Minibinder design against a Sphaerisporangium DUF1841 family protein

The starting design was a 78-residue minibinder with four helices, lying across helices and loops of a DUF1841 family protein from Sphaerisporangium. All structures were predicted, and every effect described here was computed from them rather than measured.

Target sequence: MIWKRRRAPSLVDLARKWKPDPAYDYSLGVRDILWEEVPEARAAINALEGVEPGGSPVPVPQDNPYMYFLHIWEALFLPALEAGDLPILRKLMQAFERILAMGSEIVDESFEMMFLKELRRRVDTFGHSYGPLVRQKVLVESP

Starting design: MILTIKQLLSRYKIMKKIRKKFSKSMIEIALKISDEELEELLIKKFDEILEDVEEEDYNFVVSRYFAVKKYIKSLKKQ

A model of the two together, with the target as the first chain:
Amino acid sequence: MIWKRRRAPSLVDLARKWKPDPAYDYSLGVRDILWEEVPEARAAINALEGVEPGGSPVPVPQDNPYMYFLHIWEALFLPALEAGDLPILRKLMQAFERILAMGSEIVDESFEMMFLKELRRRVDTFGHSYGPLVRQKVLVESP
Amino acid sequence: MILTIKQLLSRYKIMKKIRKKFSKSMIEIALKISDEELEELLIKKFDEILEDVEEEDYNFVVSRYFAVKKYIKSLKKQ
């Protein structure tokens, strides 16, 4: 019967069974690298973490590195590519090197899902700005 | 663990809902109330969010409840 639905469970019942996800620590690492290397990203990070512009920077960190990548993709990476904003793009490339240097499979997979296709598309025109770890992912067939 | 792009977009939308419920002014209020009142506030807000999300995202919503609670409590201890 298609009108019969499960009721949403209560938060309390779900919380009793909940276990932390290891991706949380990697997500904080990604967040901190972006915050440090790309000052232009801070407004976007604050918005994702629930901190309004001009207010206290009281963050609610995300538990998945892909959430930071998705928000940065939308707010900075694509606009900078469309505008040809090389200073922002170079800061992002520096941040990407540090992020990939974390050596986290979860971070690497999330990074590849978000950025790799576009980085490969632009290798002929922008590839000279890629650091060695980004270049390795863009140009390597199979290890 | 790998999430699909659809799952990640769904979680992004959930974070937007959380941000709407936890503005700067709401966080400032949360810092001033008792721990018991804070717990009631958090449970109410996150129960409302659970009404609008799919079952596959329930654990994500719970993780955000604990993250918000931990962060607010850490600020109260300063």
């Amino acid at each position: 019967m298609i009108w019969k639905r499960r009721r949403a469970p209560s938060l309390v019942d779900l919380a009793r069974k909940w276990k932390p996800d290891p991706a949380y620590d990697y997500s904080l690492g990604v967040r901190d690298i972006l915050w440090e290397e790309v000052p232009e990203a801070r407004a976007a990070i604050n918005a994702l973490e629930g901190v309004e512009p001009g207010g206290s920077p009281v963050p609610v960190p995300q538990d998945n590195p892909y959430m930071y990548f998705l928000h940065i993709w939308e707010a900075l990476f694509l606009p900078a590519l469309e505008a040809g904003d090389l200073p922002i793009l170079r800061k992002l490339m520096q941040a990407f090197e540090r992020i990939l240097a974390m050596g986290s499979e979860i971070v690497d997979e999330s990074f590849e899902m978000m950025f790799l296709k576009e980085l490969r598309r632009r290798v002929d025109t922008f590839g000279h700005s890629y650091g060695p770890l980004v270049r390795q992912k863009v140009l390597v067939e199979s290890p | 663990m790998i999430l699909t792009i659809k799952q990640l977009l769904s979680r992004y939308k959930i974070m937007k809902k959380i941000r709407k419920k936890f503005s700067k002014s709401m966080i400032e209020i949360a810092l001033k109330i008792s721990d018991e009142e804070l717990e009631e506030l958090l449970i109410k807000k996150f129960d409302e969010i659970l009404e609008d999300v799919e079952e596959e995202d329930y654990n994500f919503v719970v993780s955000r409840y604990f993250a918000v609670k931990k962060y607010i409590k850490s600020l109260k201890k300063q």

Binder helix 1 lay against target Met67 and Leu70, and helix 3 covered target Leu11, Val12 and Leu14. Helix 4 reached from that patch past target Trp18 to the target loop running from Val58 to Asp63. Each variant was compared with the parent, meaning the best design at that point. Mutations always refer to the binder.

The first variant was K24E, in helix 2, where binder Lys24 only grazed target Gly55 and Ser56. Under this charge reversal, the predicted interface became neither stronger nor weaker, and the parent was retained. The glutamate rested against target Pro57. None of these neighbours is charged, which may explain the indifference.

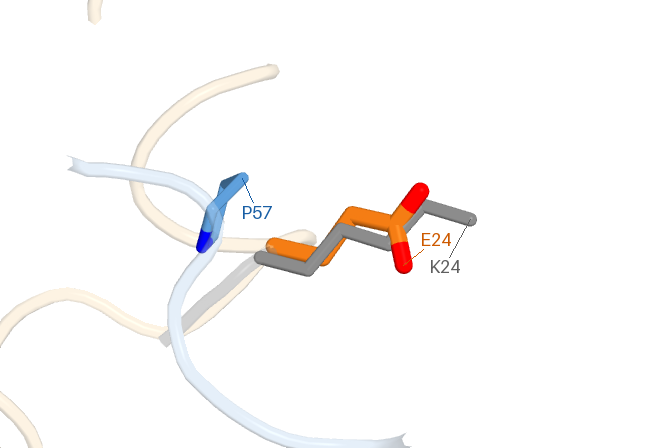
K24E beside target Pro57, with the old binder laid onto the new pose, the old side chain gray, the new one orange and target residues blue. Only one of the repeated predictions is pictured each time, with dashes for its possible hydrogen bonds; the text follows the consensus of the predictions, so the two can differ.

I27L+Y71V+L75E changed three binder residues that all touched target Val58, with Tyr71 also reaching target Pro59. Introduced together, they had no clear effect on predicted binding and were not kept. In a shifted pose, the new leucine met target Pro57, the valine met target Pro59 and Pro61, and the glutamate had no steady partner. Added contacts along this loop may have offset those lost by binder Ile2 and Leu8.

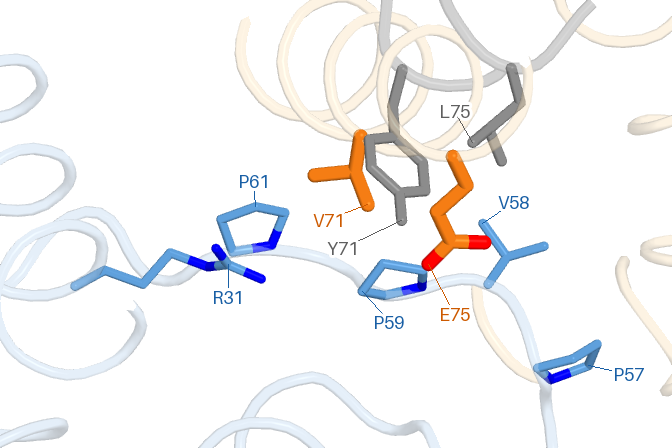
Y71V and L75E with target Arg31, Pro57, Val58, Pro59 and Pro61.

Y12L replaced a helix 1 tyrosine that lay against target Met67, Leu70 and His71. The variant matched the parent in predicted binding and was set aside. Leucine kept the first two contacts, suggesting that a smaller hydrophobic side chain was enough here.

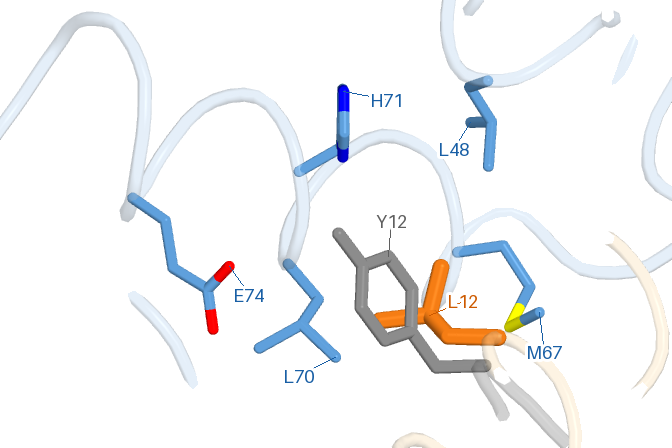
Y12L with target Leu48, Met67, Leu70, His71 and Glu74.

Next came R19K+R64D+A67F. Binder Arg19 had hydrogen-bonded to the backbone of target Ala47. Binder Arg64 had bonded to the backbone of target Pro61 and formed a salt bridge with target Asp63, while binder Ala67 just brushed that proline. With these mutations in place, predicted affinity rose, and the variant became the parent.

The pose shifted. The lysine hydrogen-bonded to the backbone of target Ser56 and Val58, the aspartate bonded to target Tyr24, and the phenylalanine settled against target Leu28, Arg31, Pro59 and Pro61. Lysine suits exposed backbone carbonyls and aromatic rings stack well on prolines, so both may have helped, but the three contributions could not be separated.

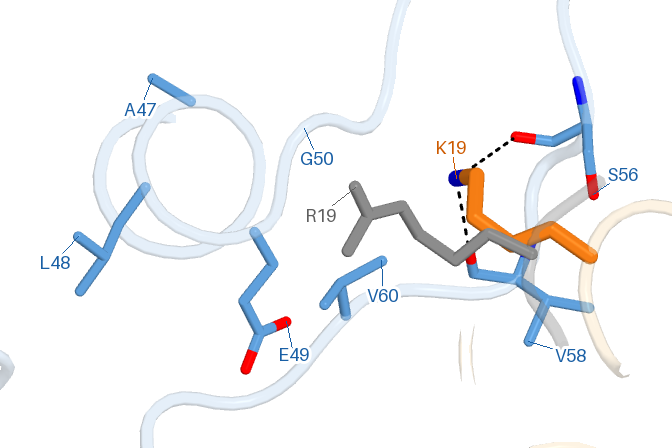
R19K with target Ala47 to Gly50, Ser56, Val58 and Val60.

Y12F+K19E+Y71H altered that lysine and two binder tyrosines. Tyr12 now touched target Val60, while Tyr71 lay on target Pro59 and hydrogen-bonded to the backbone of target Pro57. As modelled, this was a loss for binding, and the parent stayed. No reliable pose emerged. Glutamate cannot donate the lysine's hydrogen bonds to carbonyls, which is a plausible cause, although either tyrosine mutation could have contributed.

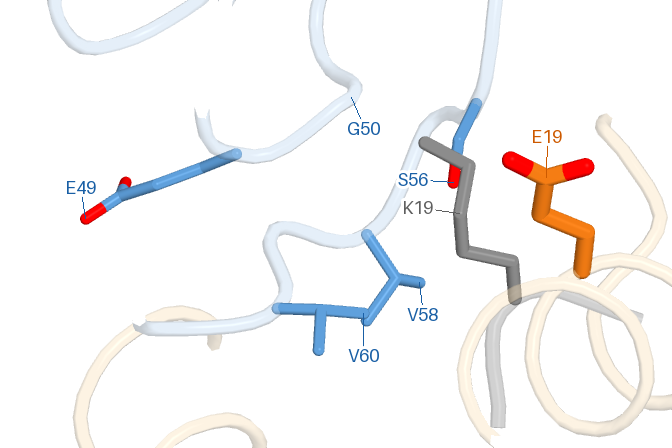
K19E with target Glu49, Gly50, Ser56, Val58 and Val60.

F66Y added a hydroxyl to a helix 4 ring that touched target Ala15 and Trp18. Under F66Y, the computed interface became stronger, and the mutation was carried forward. The tyrosine kept only the tryptophan contact, while binder Ile2 gained target Met113 and binder Leu3 moved onto target Asn64 and Met67. The local contacts did not explain the gain.

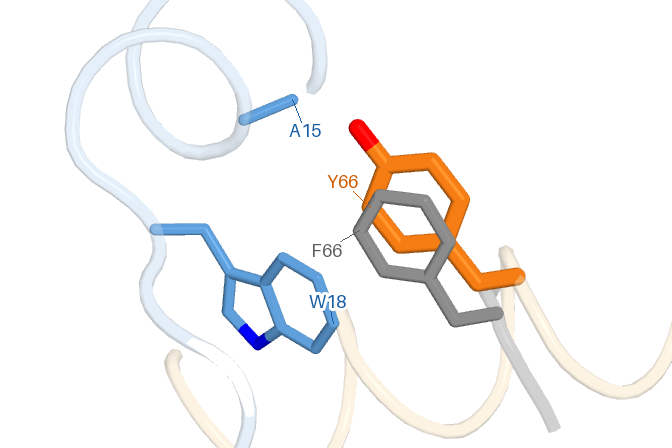
F66Y with target Ala15 and Trp18.

N59G removed a helix 4 side chain that only skimmed target Trp18, Lys19 and Asp21. Once introduced, it improved predicted binding and was kept. The glycine made a backbone hydrogen bond to target Trp18, and neighbouring binder Phe60 gained contact with target Asp21. Glycine usually destabilizes a helix, but here it may have let the backbone approach the target more closely.

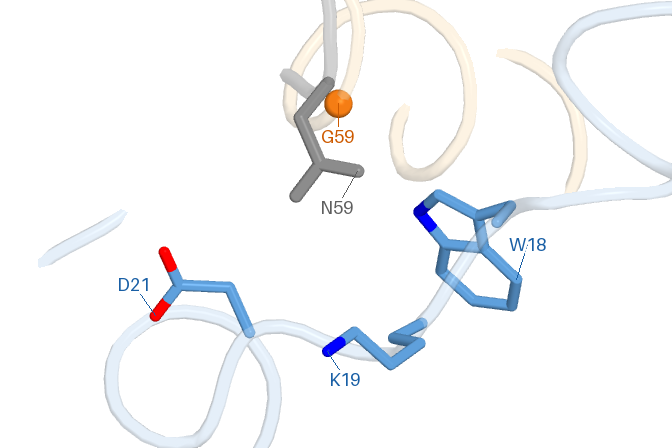
N59G with target Trp18, Lys19 and Asp21.

S63N enlarged a helix 4 serine that hydrogen-bonded to target Trp18 and touched target Tyr24. The parent remained the better predicted binder and was retained. Asparagine engaged both aromatic residues, but the backbone bond from binder Gly59 disappeared, as did contacts made by binder Met15 and Lys19. The extra bulk probably disturbed a close fit.

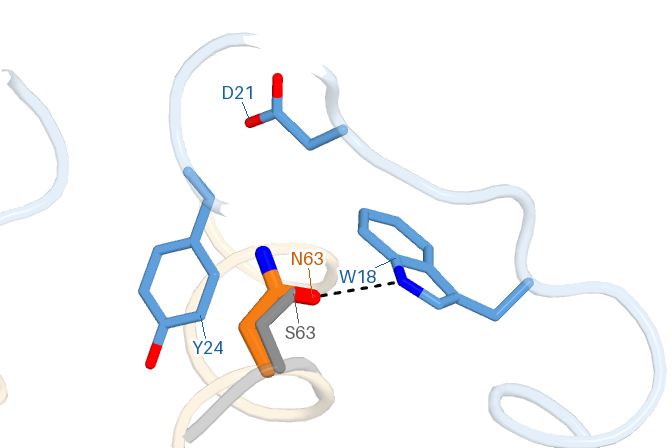
S63N with target Trp18, Asp21 and Tyr24.

D52E lengthened a helix 3 aspartate that had no lasting contact with the target. With it in the binder, predicted affinity fell sharply, and the mutation was dropped. The glutamate found no steady partner either. Elsewhere, binder Glu51 met target Arg6, binder Arg11 lost its salt bridge to target Asp63, and binder Phe60 left target Asp21. These indirect changes did not readily explain so large a fall.

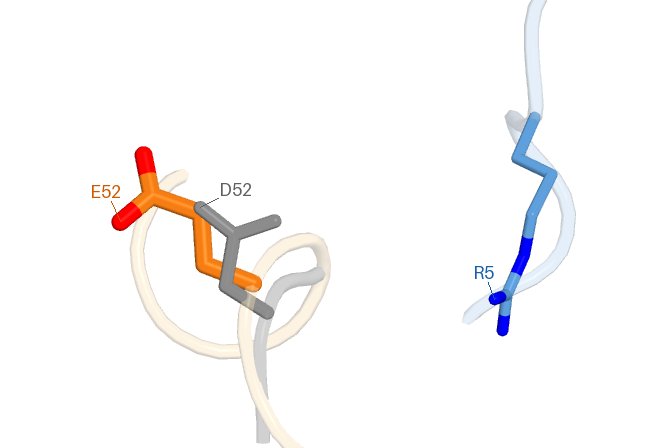
D52E with target Arg5.

S63D put a negative charge in place of the binder serine beside target Trp18 and Tyr24. In the prediction this was a large loss for binding, so serine stayed. The pose was too uncertain to assign contacts. Together with S63N, the result suggested a site with little spare room, where burying a charge carried a further cost.

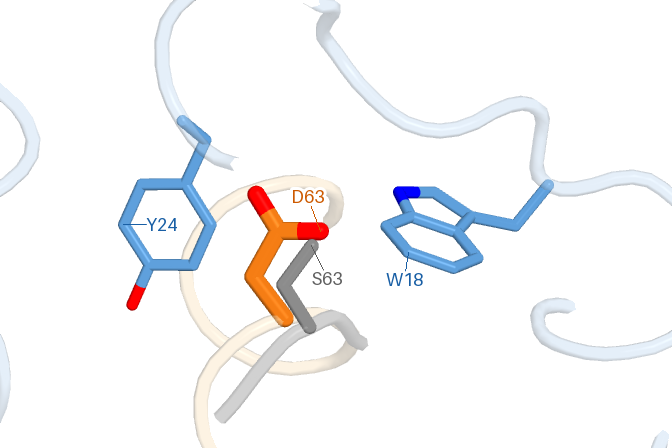
S63D with target Trp18 and Tyr24.

F60L replaced a helix 4 phenylalanine lying against target Asp21 and Asp63. Under this mutation, the modelled interface grew stronger, giving a new parent. Leucine kept target Asp63 and exchanged the other aspartate for target Tyr24, probably a better partner for a hydrophobic side chain. Binder Arg11 lost its salt bridge to target Asp63, so that pairing appeared dispensable.

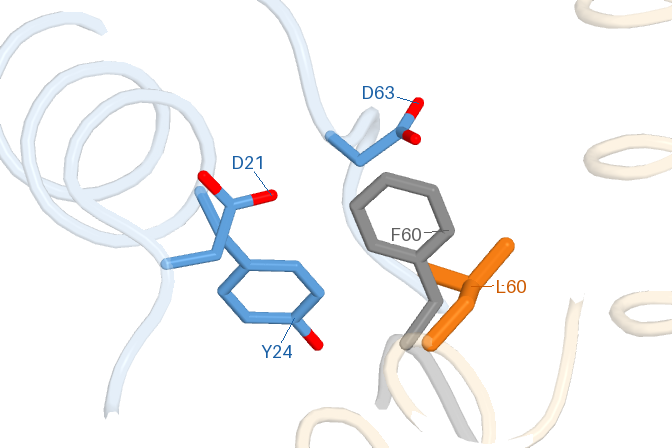
F60L with target Asp21, Tyr24 and Asp63.

F67W enlarged the helix 4 ring seated on target Leu28, Pro59 and Pro61. When introduced, it left predicted binding about the same and was not adopted. Tryptophan still touched target Leu28 and Pro61 and hydrogen-bonded to the backbone of target Pro59, but binder Val68 lost target Val58. The site seemed to accept either aromatic ring.

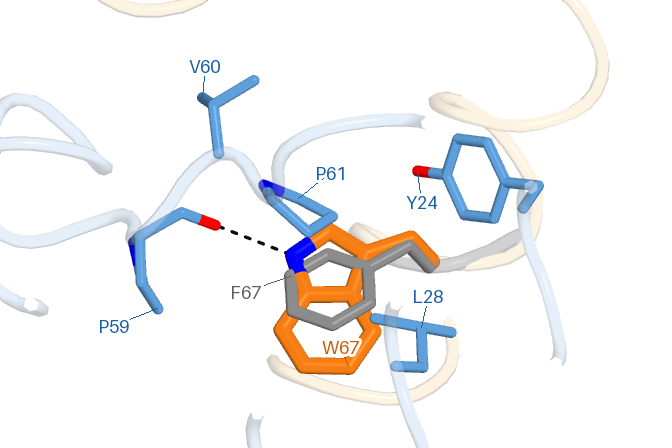
F67W with target Tyr24, Leu28 and Pro59 to Pro61.

M1Q changed the binder's N-terminal residue, which made only glancing contact with target Asn64, Glu109 and Met113. The parent was matched in computed binding and stayed in place. Glutamine merely brushed the latter two, consistent with a loose end that contributed little.

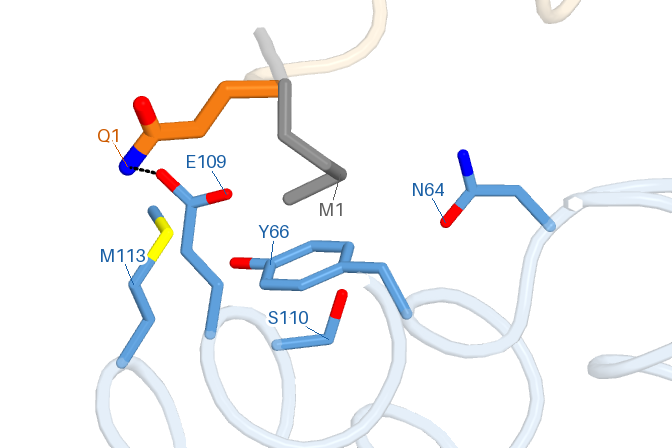
M1Q with target Asn64, Tyr66, Glu109, Ser110 and Met113.

L50V shortened a helix 3 leucine resting on target Leu11 and Leu14. With valine in the binder, predicted affinity held, and the parent was unchanged. Valine touched target Pro9 and Leu14, while binder Ile43 lost target Leu11 and binder Glu51 gained target Ala8. The hydrophobic patch apparently tolerated some repacking.

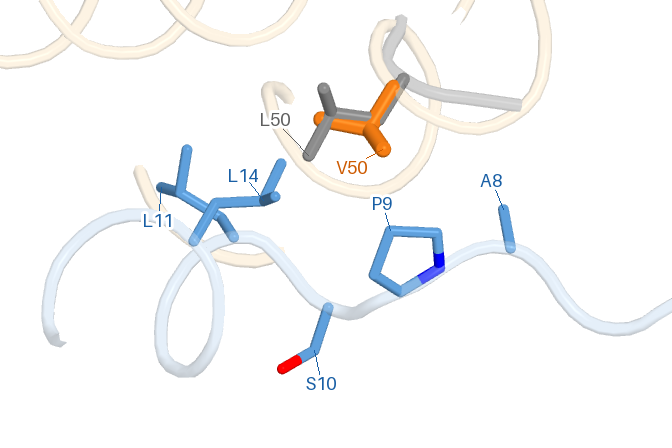
L50V with target Ala8 to Leu11 and Leu14.

Y66F took the hydroxyl back off the binder ring next to target Trp18. As modelled, the reversal was a non-event for binding, and tyrosine stayed. Phenylalanine kept that contact and regained target Ala15. The earlier advantage of tyrosine may therefore have depended on the surrounding sequence, with the ring mattering more than its hydroxyl.

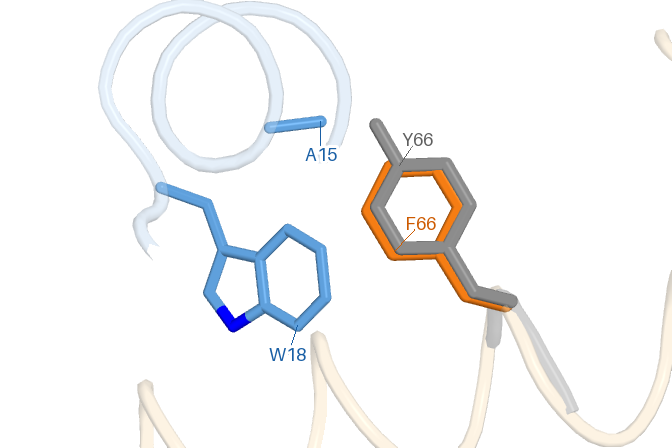
Y66F with target Ala15 and Trp18.

K24R replaced the helix 2 lysine that sat at the edge of target Gly55, Ser56 and Pro57. Under K24R, the predicted interface was about as strong as before, so lysine remained. Arginine hydrogen-bonded to the backbone of target Gly55, but at such a peripheral site the bond may simply have replaced one to water.

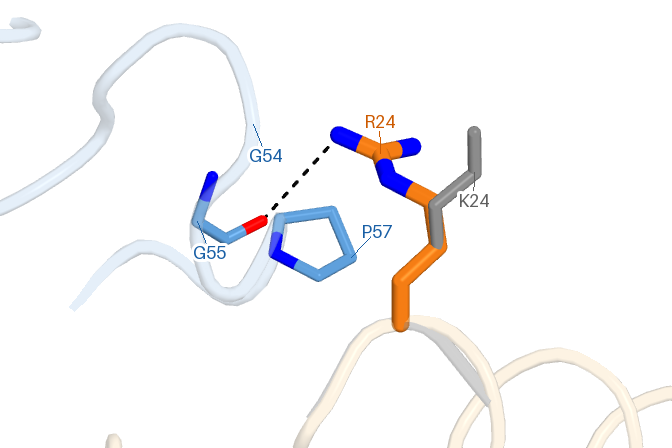
K24R with target Gly54, Gly55 and Pro57.

D64V put a hydrophobic residue in place of the helix 4 aspartate that hydrogen-bonded to target Tyr24. When introduced, it severely impaired predicted binding and was discarded. Valine hardly reached the tyrosine, and binder Leu3, Leu8 and Arg11 all lost contacts, although the last regained its salt bridge to target Asp63. The aspartate's hydrogen bond probably helped hold the wider interface in position.

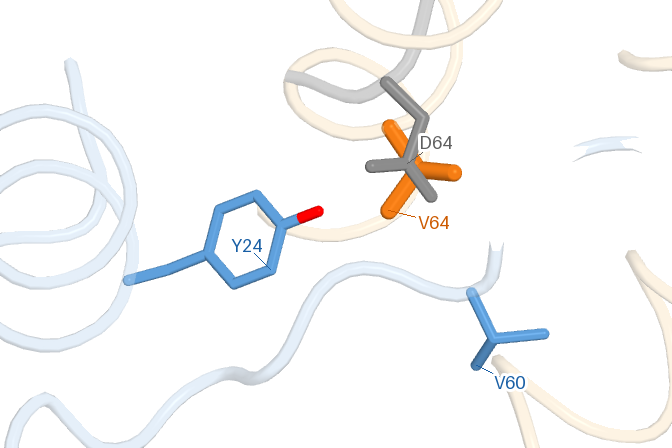
D64V with target Tyr24 and Val60.

The best design overall carried R19K+N59G+F60L+R64D+F66Y+A67F. It was predicted to bind far better than the starting design, and its interface was modelled with confidence.

Final design: MILTIKQLLSRYKIMKKIKKKFSKSMIEIALKISDEELEELLIKKFDEILEDVEEEDYGLVVSDYYFVKKYIKSLKKQ

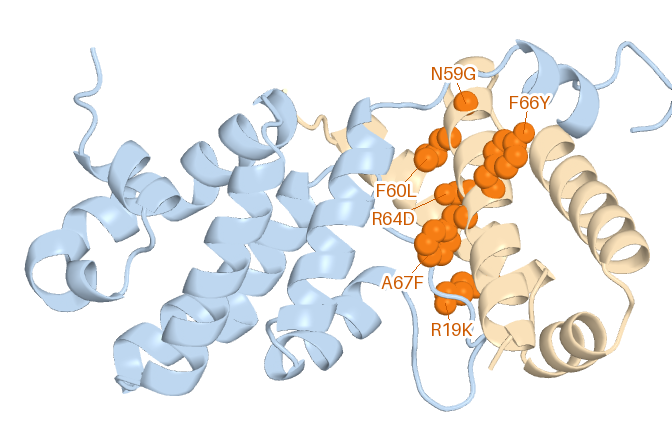
The whole final complex, with the target pale blue, the binder pale orange and side chains that differ from the start as orange spheres.

The predictions favored a binder whose helix 4 fitted closely against target Trp18 and Tyr24. On the binder, that meant small residues at Gly59 and Ser63, an aliphatic side chain at Leu60, a hydrogen-bonding partner at Asp64, and tyrosine or phenylalanine at position 66. Along the target loop from Ser56 to Pro61, the favored designs offered backbone hydrogen bonds from binder Lys19 and Tyr71 and an aromatic ring at position 67, though their separate contributions were not established. Hydrophobic binder residues at 43, 46, 50, 58, 62 and 65 covered the patch around target Leu11 and Leu14.

The predictions argued against asparagine or aspartate at binder position 63, valine at 64, the combination Y12F+K19E+Y71H and, for unclear reasons, glutamate at 52. The substitutions tried at peripheral positions 1 and 24 made little difference, and an added hydrogen bond or salt bridge was not by itself a sign of better predicted binding.